Scientist: The surface this nanobody covers on C-factor from Trametes is mostly loops, bordered by helices and a little strand.

The target sequence is: MASKKTIVHVSSTGGSLGSIERVGARLVSYGMSKTALNMLARKQQAERPDFTILTVCPGWVKTGLGGDAAPLEPSESVAGLMKIITSATESDKGKYVRYNGEIIPW

The starting nanobody, numbered sequentially rather than by an antibody scheme, is: QVQLQESGGGLVQAGGSLRLSCAASGNTLGDWNNGWYRQAPGKEREFVAAIEADGGTYYADSVKGRFTISRDNAKNTVYLQMNSLKPEDTAVYYCASSYPSYWGQGTQVTVSS

Predicted complex (target, then binder):
Amino acid sequence: MASKKTIVHVSSTGGSLGSIERVGARLVSYGMSKTALNMLARKQQAERPDFTILTVCPGWVKTGLGGDAAPLEPSESVAGLMKIITSATESDKGKYVRYNGEIIPW
Amino acid sequence: QVQLQESGGGLVQAGGSLRLSCAASGNTLGDWNNGWYRQAPGKEREFVAAIEADGGTYYADSVKGRFTISRDNAKNTVYLQMNSLKPEDTAVYYCASSYPSYWGQGTQVTVSS
């Protein structure tokens, strides 16, 4: 952990090609931008096997952007993301994961 | 401007089921995050369930396994399927949307013992 080189990309399930049936056909521009970020993350991990590259979704969070109807407090999302980041091992390199630990298909 | 209209509330005996609907006009629900909240008399409004535009779902612990949120994009409607209802589920149920932050007028659910 202490000497680990970690890069975290904040993406969204909306960028997951494997989730299209669940996500649906909407938000094309947002989805395209997050899929582009996902591609960057995948190439970075391939180029630098010595780094841990994680791609994460923070969930729907009570922020100015997320609104007061969102179910997650910012502290809940951050706690989940920090757990993922600090507990990552070799087997977690290149993973696409939600704040709660659920694996997102690419 | 967005308007959210809840429907499907009513009186039901404990153990029964209801399906609430939240129909939107002025926006497309599939582009947005949507949630259900409830408020019993004398209590604060509490979270029940939510569905993100990207399909992720959230449930309060008190309803997990009994309630299911879903969305029908063709009907621009979000649903809350409520099974195994208990008297403590009695409340006014509100639909909400994250973009912009809108709330419906509410629909009464009453569960008799």

How do they meet?

Colleague: The binder's Asn33, Ala50, Glu52, Tyr58 and Ser98 gather around target Trp60. Binder Glu52 and Asp31 form salt bridges with target Arg98 and Arg26 respectively, while the framework covers target Ala69 and Pro71. All structures and outcomes here are computed predictions, untested by experiment.

Scientist: What does G56F do in CDR2?

Colleague: Predicted binding is stronger. Glycine only grazes target Arg22 and Arg98, whereas phenylalanine lies against Arg98, plausibly because a flat ring suits arginine's long side chain and planar tip. This variant becomes the incumbent, the best design so far, on which mutations are made and against which they are judged.

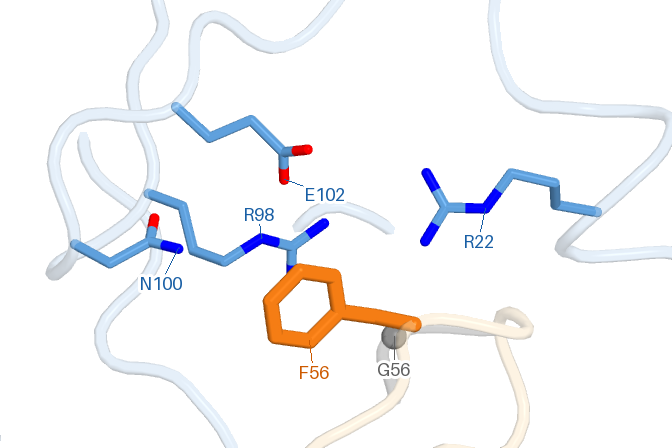
G56F near target Arg22 and Arg98, with the old side chain gray, the new one orange and target residues blue. In every panel, a dashed line is a polar contact in that particular model; the description keeps to bonds found in a majority of the models.

Scientist: And A50W+D54E, in the same loop?

Colleague: It is far inferior by the score. Binder Ala50 sits against target Trp60 and Pro71, and Asp54 hydrogen-bonds to target Thr13. The variant cannot be placed reliably. Tryptophan may be too large for alanine's niche, though either mutation could be responsible.

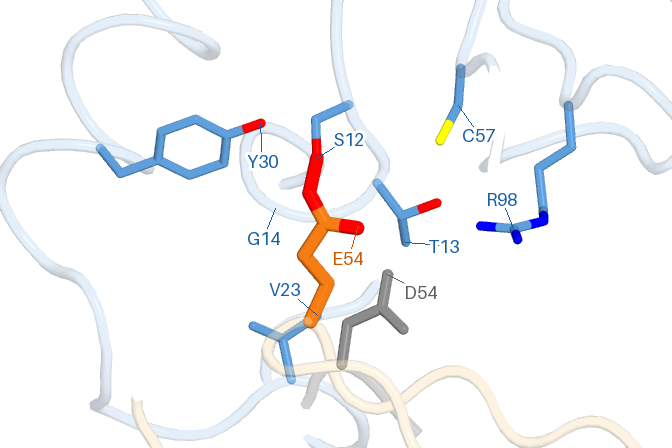
D54E beside target Thr13, Val23 and Arg98.

Scientist: What about T28I+N34S in CDR1?

Colleague: The predicted effect is positive, and both are kept. Binder position 28 has no consistent target contact before or after, and position 34 only brushes target Trp60 either way, so the contacts don't explain the gain.

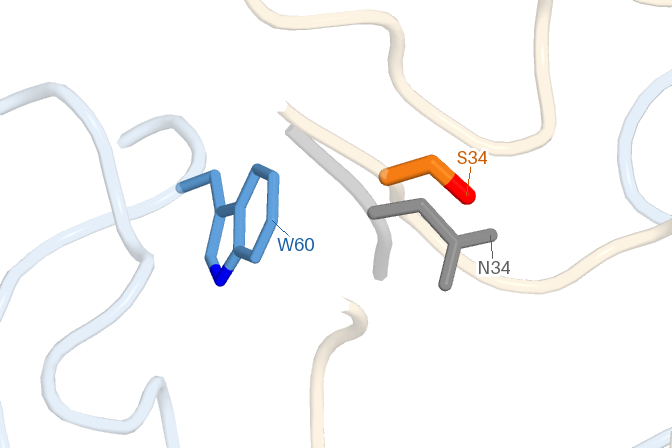
N34S near target Trp60.

Scientist: How does F56S+S98M fare?

Colleague: It is predicted to diminish binding. In CDR3, methionine keeps serine's contact with target Trp60 and adds Gly66. At binder position 56, however, the ring lying against target Arg98 and Asn100 gives way to a serine that hardly reaches Arg98. That lost packing is a plausible cost.

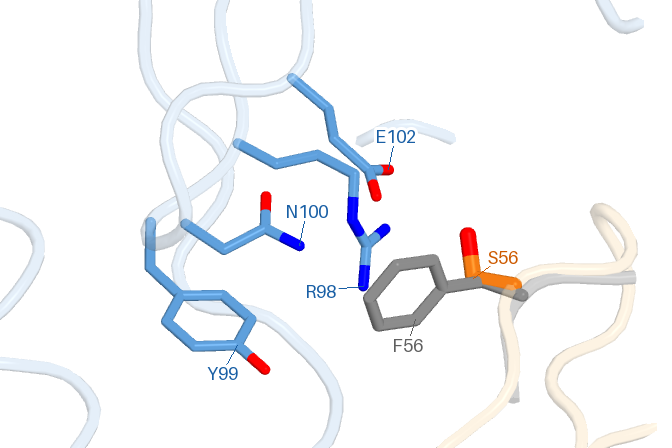
F56S beside target Arg98 and Asn100.

Scientist: What happens with F56G+Y99E?

Colleague: Predicted binding is weaker. The binder gives up the Phe56 ring and also its CDR3 Tyr99, which rests on target Leu65. No dependable pose emerges, so it is only an inference that glutamate makes a poor neighbour for that hydrophobic leucine.

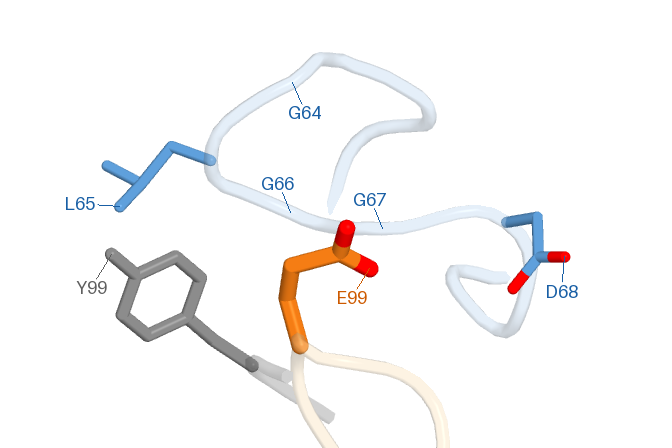
Y99E near target Leu65 and Gly66, with the variant laid onto the earlier design's pose.

Scientist: And L29W+A53Q, spanning CDR1 and CDR2?

Colleague: The predicted effect is neutral, so the incumbent stays. Leucine skims target Arg26, and tryptophan merely skims Leu27 instead. Glutamine meets target Val23 more fully than alanine does, and contacts appear elsewhere, so extra contact alone need not improve a design.

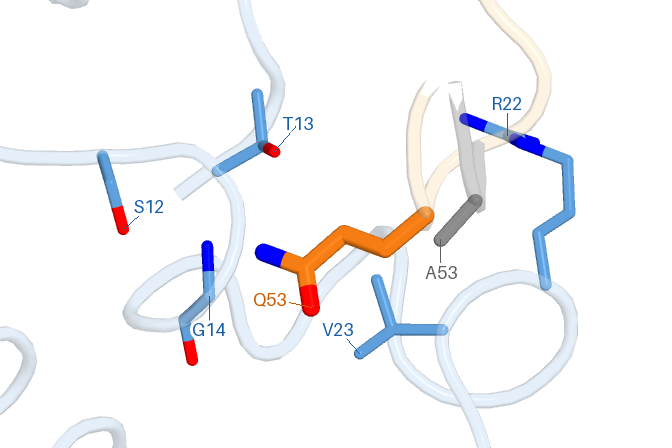
A53Q near target Arg22 and Val23.

Scientist: What comes of E52R+S101P?

Colleague: It is predicted to be severely damaging. Binder Glu52 bonds to the backbone of target Trp60 and pairs with target Arg98, while Ser101 in CDR3 hydrogen-bonds to target Asp68. The new arrangement is uncertain, but arginine would bring like charges together, and proline has no hydrogen-bond donor to offer.

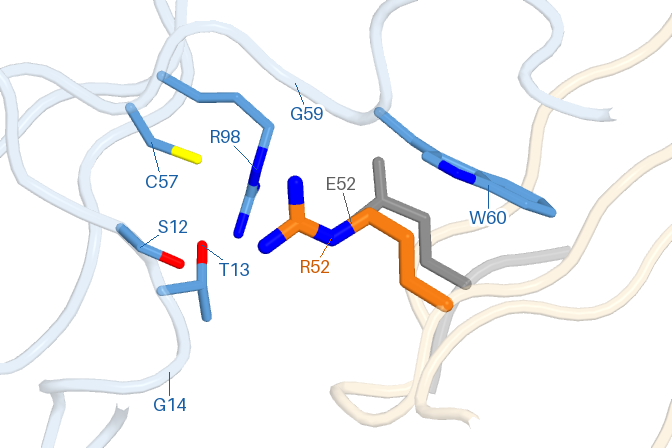
E52R beside target Trp60 and Arg98.

Scientist: How about N33F+S97V, in CDR1 and CDR3?

Colleague: Predicted binding is much weaker. Binder Asn33 lies against target Trp60, and Ser97 sits at the fringe of target Trp60 and Ala69. Larger, greasier side chains may crowd this area, though there is no trustworthy pose to show it.

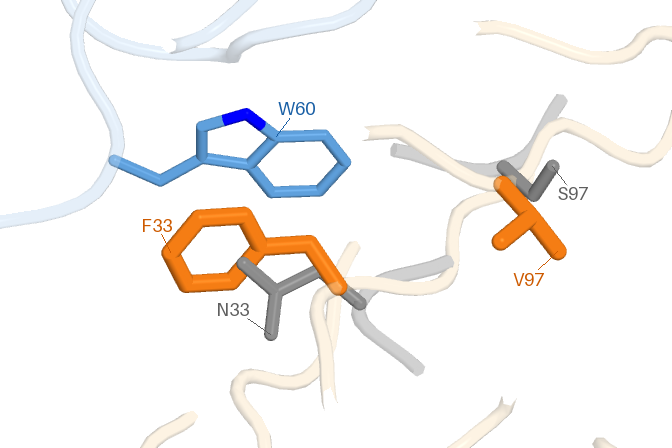
N33F+S97V around target Trp60.

Scientist: And F56G+Y58E in CDR2?

Colleague: The predicted effect is strongly negative. Binder Tyr58 hydrogen-bonds to the target's Trp60 backbone and nestles among its Trp60, Pro71, Leu72 and Tyr99. Removing that ring along with Phe56 probably strips away much of the loop's packing, and the variant has no clear placement.

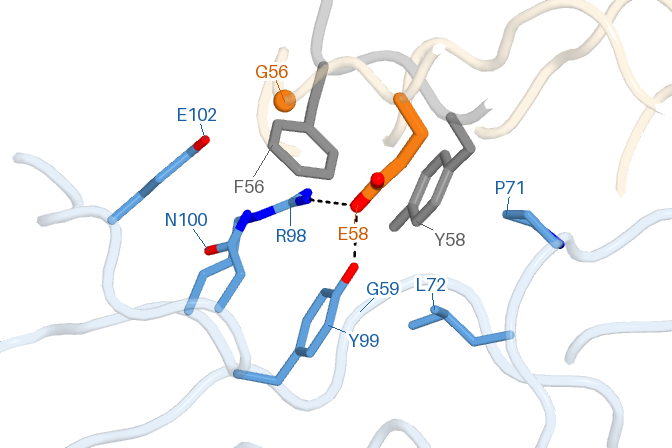
F56G+Y58E near target Pro71, Leu72, Arg98 and Tyr99.

Scientist: What does L29E+S98G do?

Colleague: It is predicted to boost binding, and becomes the incumbent. Glutamate loses leucine's faint contact with target Arg26, and glycine only grazes target Trp60 and Gly66 where serine leaned on Trp60. These thinner contacts don't account for the result. Glycine might let CDR3 settle differently, but neither mutation is isolated.

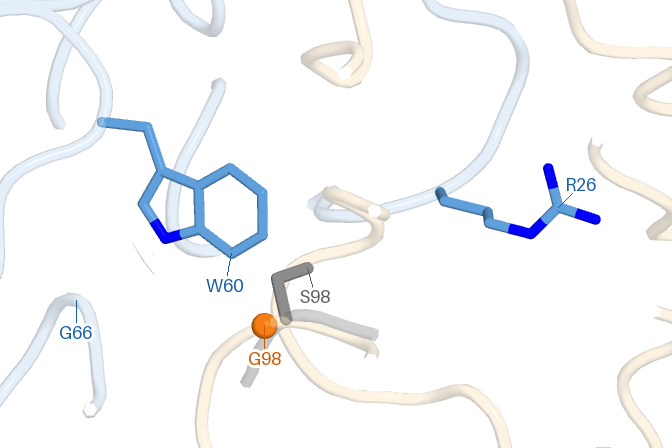
S98G near target Trp60 and Gly66.

Scientist: How does G30S+Y58F compare?

Colleague: It is inferior by the score. Binder position 30 stays at the margin of target Leu27. Phenylalanine at 58 retains target Pro71 but loses the Trp60 backbone bond and tyrosine's other packing, which points toward the missing hydroxyl.

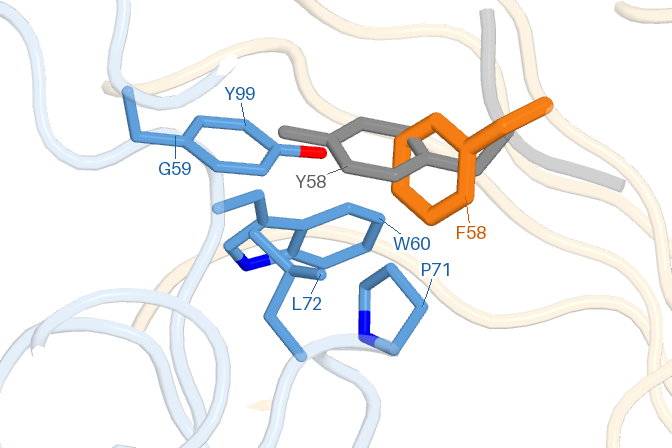
Y58F beside target Trp60, Pro71 and Leu72.

Scientist: What about F56Q+S97I?

Colleague: Predicted binding is far weaker. Binder Phe56 now spreads across target Arg98, Tyr99, Asn100 and Glu102, of which glutamine keeps only Arg98. Isoleucine loses serine's light touch on target Trp60 and Ala69. A flexible amide may be a poor substitute for a broad ring, and the branched isoleucine may also disturb CDR3.

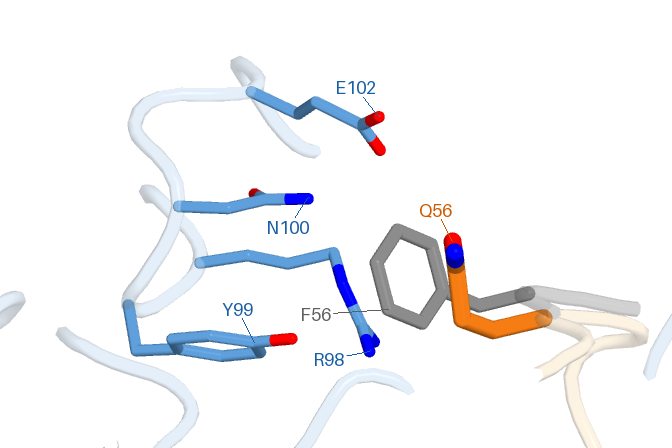
F56Q beside target Arg98, Tyr99, Asn100 and Glu102.

Scientist: And A53T+Y58D?

Colleague: The predicted effect is negative. Threonine sits closer against target Val23 than alanine, but aspartate holds none of the binder's Tyr58 contacts, presumably being too short and polar for that patch. Binder Ala50 also parts from target Pro71.

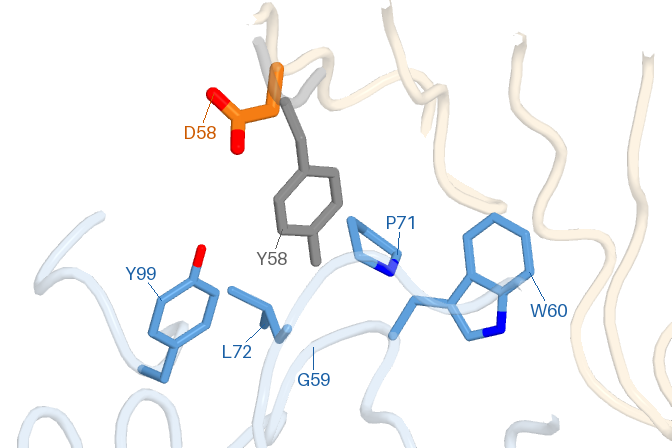
Y58D near target Trp60, Pro71 and Tyr99.

Scientist: What does G30E do by itself?

Colleague: It is predicted to be tolerated, with no real gain, and is not kept. Where glycine hardly meets target Leu27, glutamate hydrogen-bonds to the backbone of Leu27 and Val28. Those bonds may only repay the cost of drawing a charged group out of water.

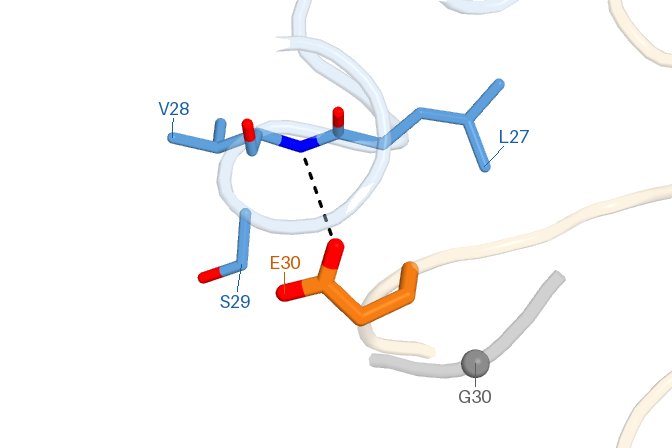
G30E beside target Leu27 and Val28.

Scientist: How does D31N+Y99M turn out?

Colleague: It is predicted to be advantageous, and both mutations join the incumbent. Binder Asp31 by now only brushes target Leu27, whereas Asn31 bonds through its backbone to target Arg26. Methionine covers target Leu65 and Gly66 in place of tyrosine's Gly64 and Leu65, perhaps moulding better to that loop. Binder Glu29 and Ser101 also gain bonds to the target backbone. The credit can't be divided between the mutations.

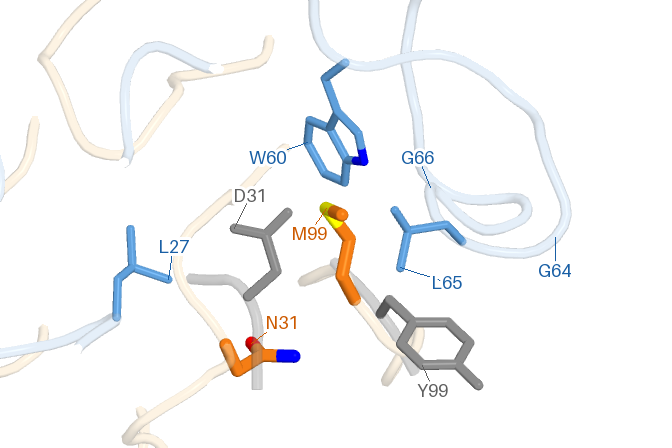
D31N+Y99M with target Leu27, Leu65 and Gly66.

Scientist: And G98R+S101T in CDR3?

Colleague: It is predicted to diminish binding sharply. Arginine makes fuller contact with target Trp60 than glycine, but threonine loses serine's hydrogen bonds to target Asp68 and Ala69. Binder Met99 and Trp103 also slip off target Gly66 and Asp68 respectively, suggesting that added bulk displaces CDR3.

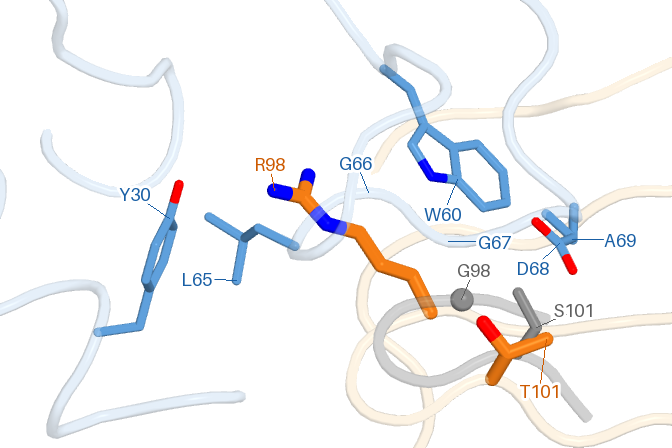
G98R+S101T near target Trp60, Asp68 and Ala69.

Scientist: What about W32E+S34H in CDR1?

Colleague: Predicted binding is weaker. Binder Trp32 rests on target Leu27 and Tyr30. Glutamate keeps Leu27 and gains a salt bridge to target Arg26, but loses Tyr30. Histidine, like serine, scarcely reaches target Trp60. The new charge pair may not make up for the aromatic packing and the contacts lost elsewhere.

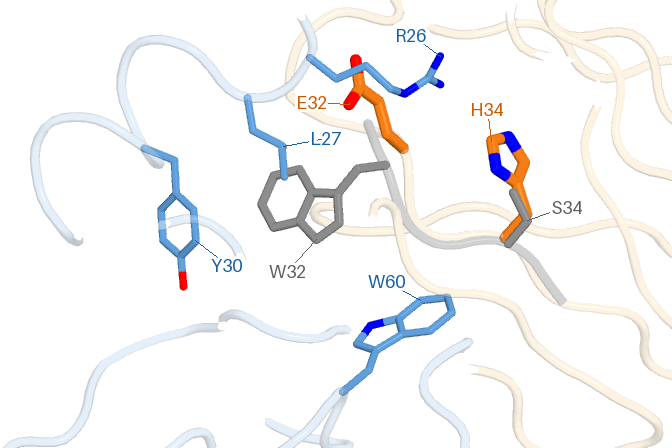
W32E+S34H with target Arg26, Leu27, Tyr30 and Trp60.

Scientist: How does A53F+D54E do?

Colleague: It is predicted to be damaging. Phenylalanine extends alanine's contact with target Val23 to Gly14, Leu27 and Tyr30. Glutamate bonds to target Ser12, but lacks aspartate's salt bridge to target Arg98 and backbone bond to Arg22. The charge is unchanged, so the longer acid or the adjacent ring may upset the loop's fit.

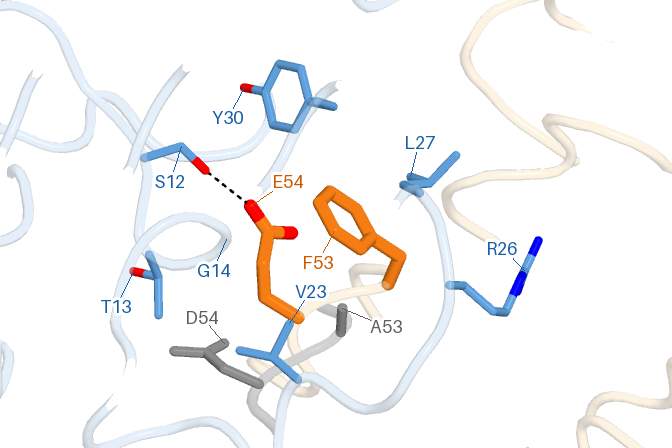
A53F+D54E near target Ser12, Val23, Leu27 and Tyr30.

Scientist: And Y58F alone?

Colleague: The predicted effect is negative. The ring stays on target Pro71 but loses Leu72, Tyr99 and the hydrogen bond to the Trp60 backbone. Only the hydroxyl is removed, which isolates its contribution: it probably both supplies the bond and positions the ring.

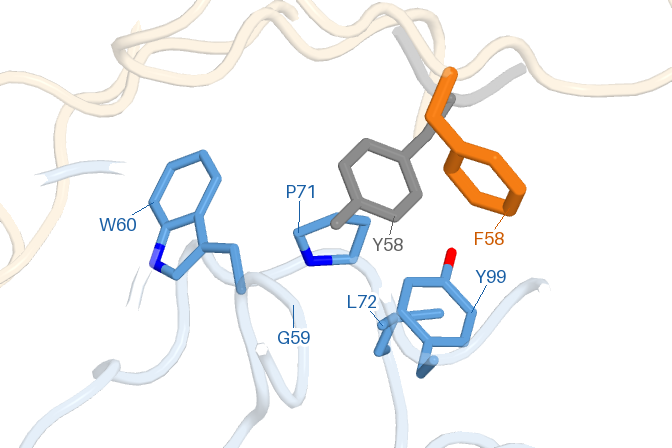
Y58F among target Trp60, Pro71, Leu72 and Tyr99.

Scientist: Which design is best overall?

Colleague: The one carrying T28I+L29E+D31N+N34S+G56F+S98G+Y99M. Its predicted binding is far stronger than the starting nanobody's, with moderate confidence in the modelled interface.

Its sequence is: QVQLQESGGGLVQAGGSLRLSCAASGNIEGNWNSGWYRQAPGKEREFVAAIEADGFTYYADSVKGRFTISRDNAKNTVYLQMNSLKPEDTAVYYCASGMPSYWGQGTQVTVSS

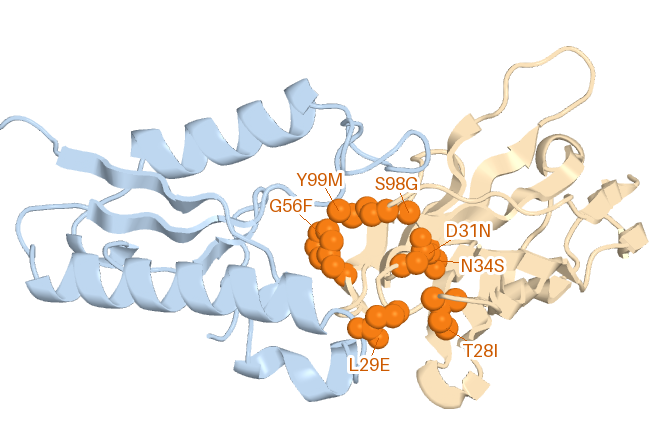
The final complex, with the target pale blue, the binder pale orange and side chains that differ from the start as orange spheres.

Scientist: So what does this target want from a binder?

Colleague: The predictions favor an aromatic CDR2, with Phe56 against target Arg98 and Tyr58 bonding to the target's Trp60 backbone beside Pro71. Single mutations support both choices.

The rest is less certain because it comes from paired mutations. The predictions favor keeping the binder's acidic Glu52 and Asp54 opposite target Arg98, aromatic Trp32 against target Leu27 and Tyr30, and small, polar Ser101 at target Asp68 and Ala69. Hydrophobic Met99 on the binder appears to suit target Leu65. Around target Trp60, they favor the binder's compact Asn33, Ala50, Ser97 and Gly98.

They disfavor added bulk around that tryptophan, a positive charge at binder position 52, an acid at 58 and loss of the ring at 56. Extra contacts from binder positions 30 and 53 bring no evident predicted benefit, so preserving the fit around target Trp60 and Arg98 comes first.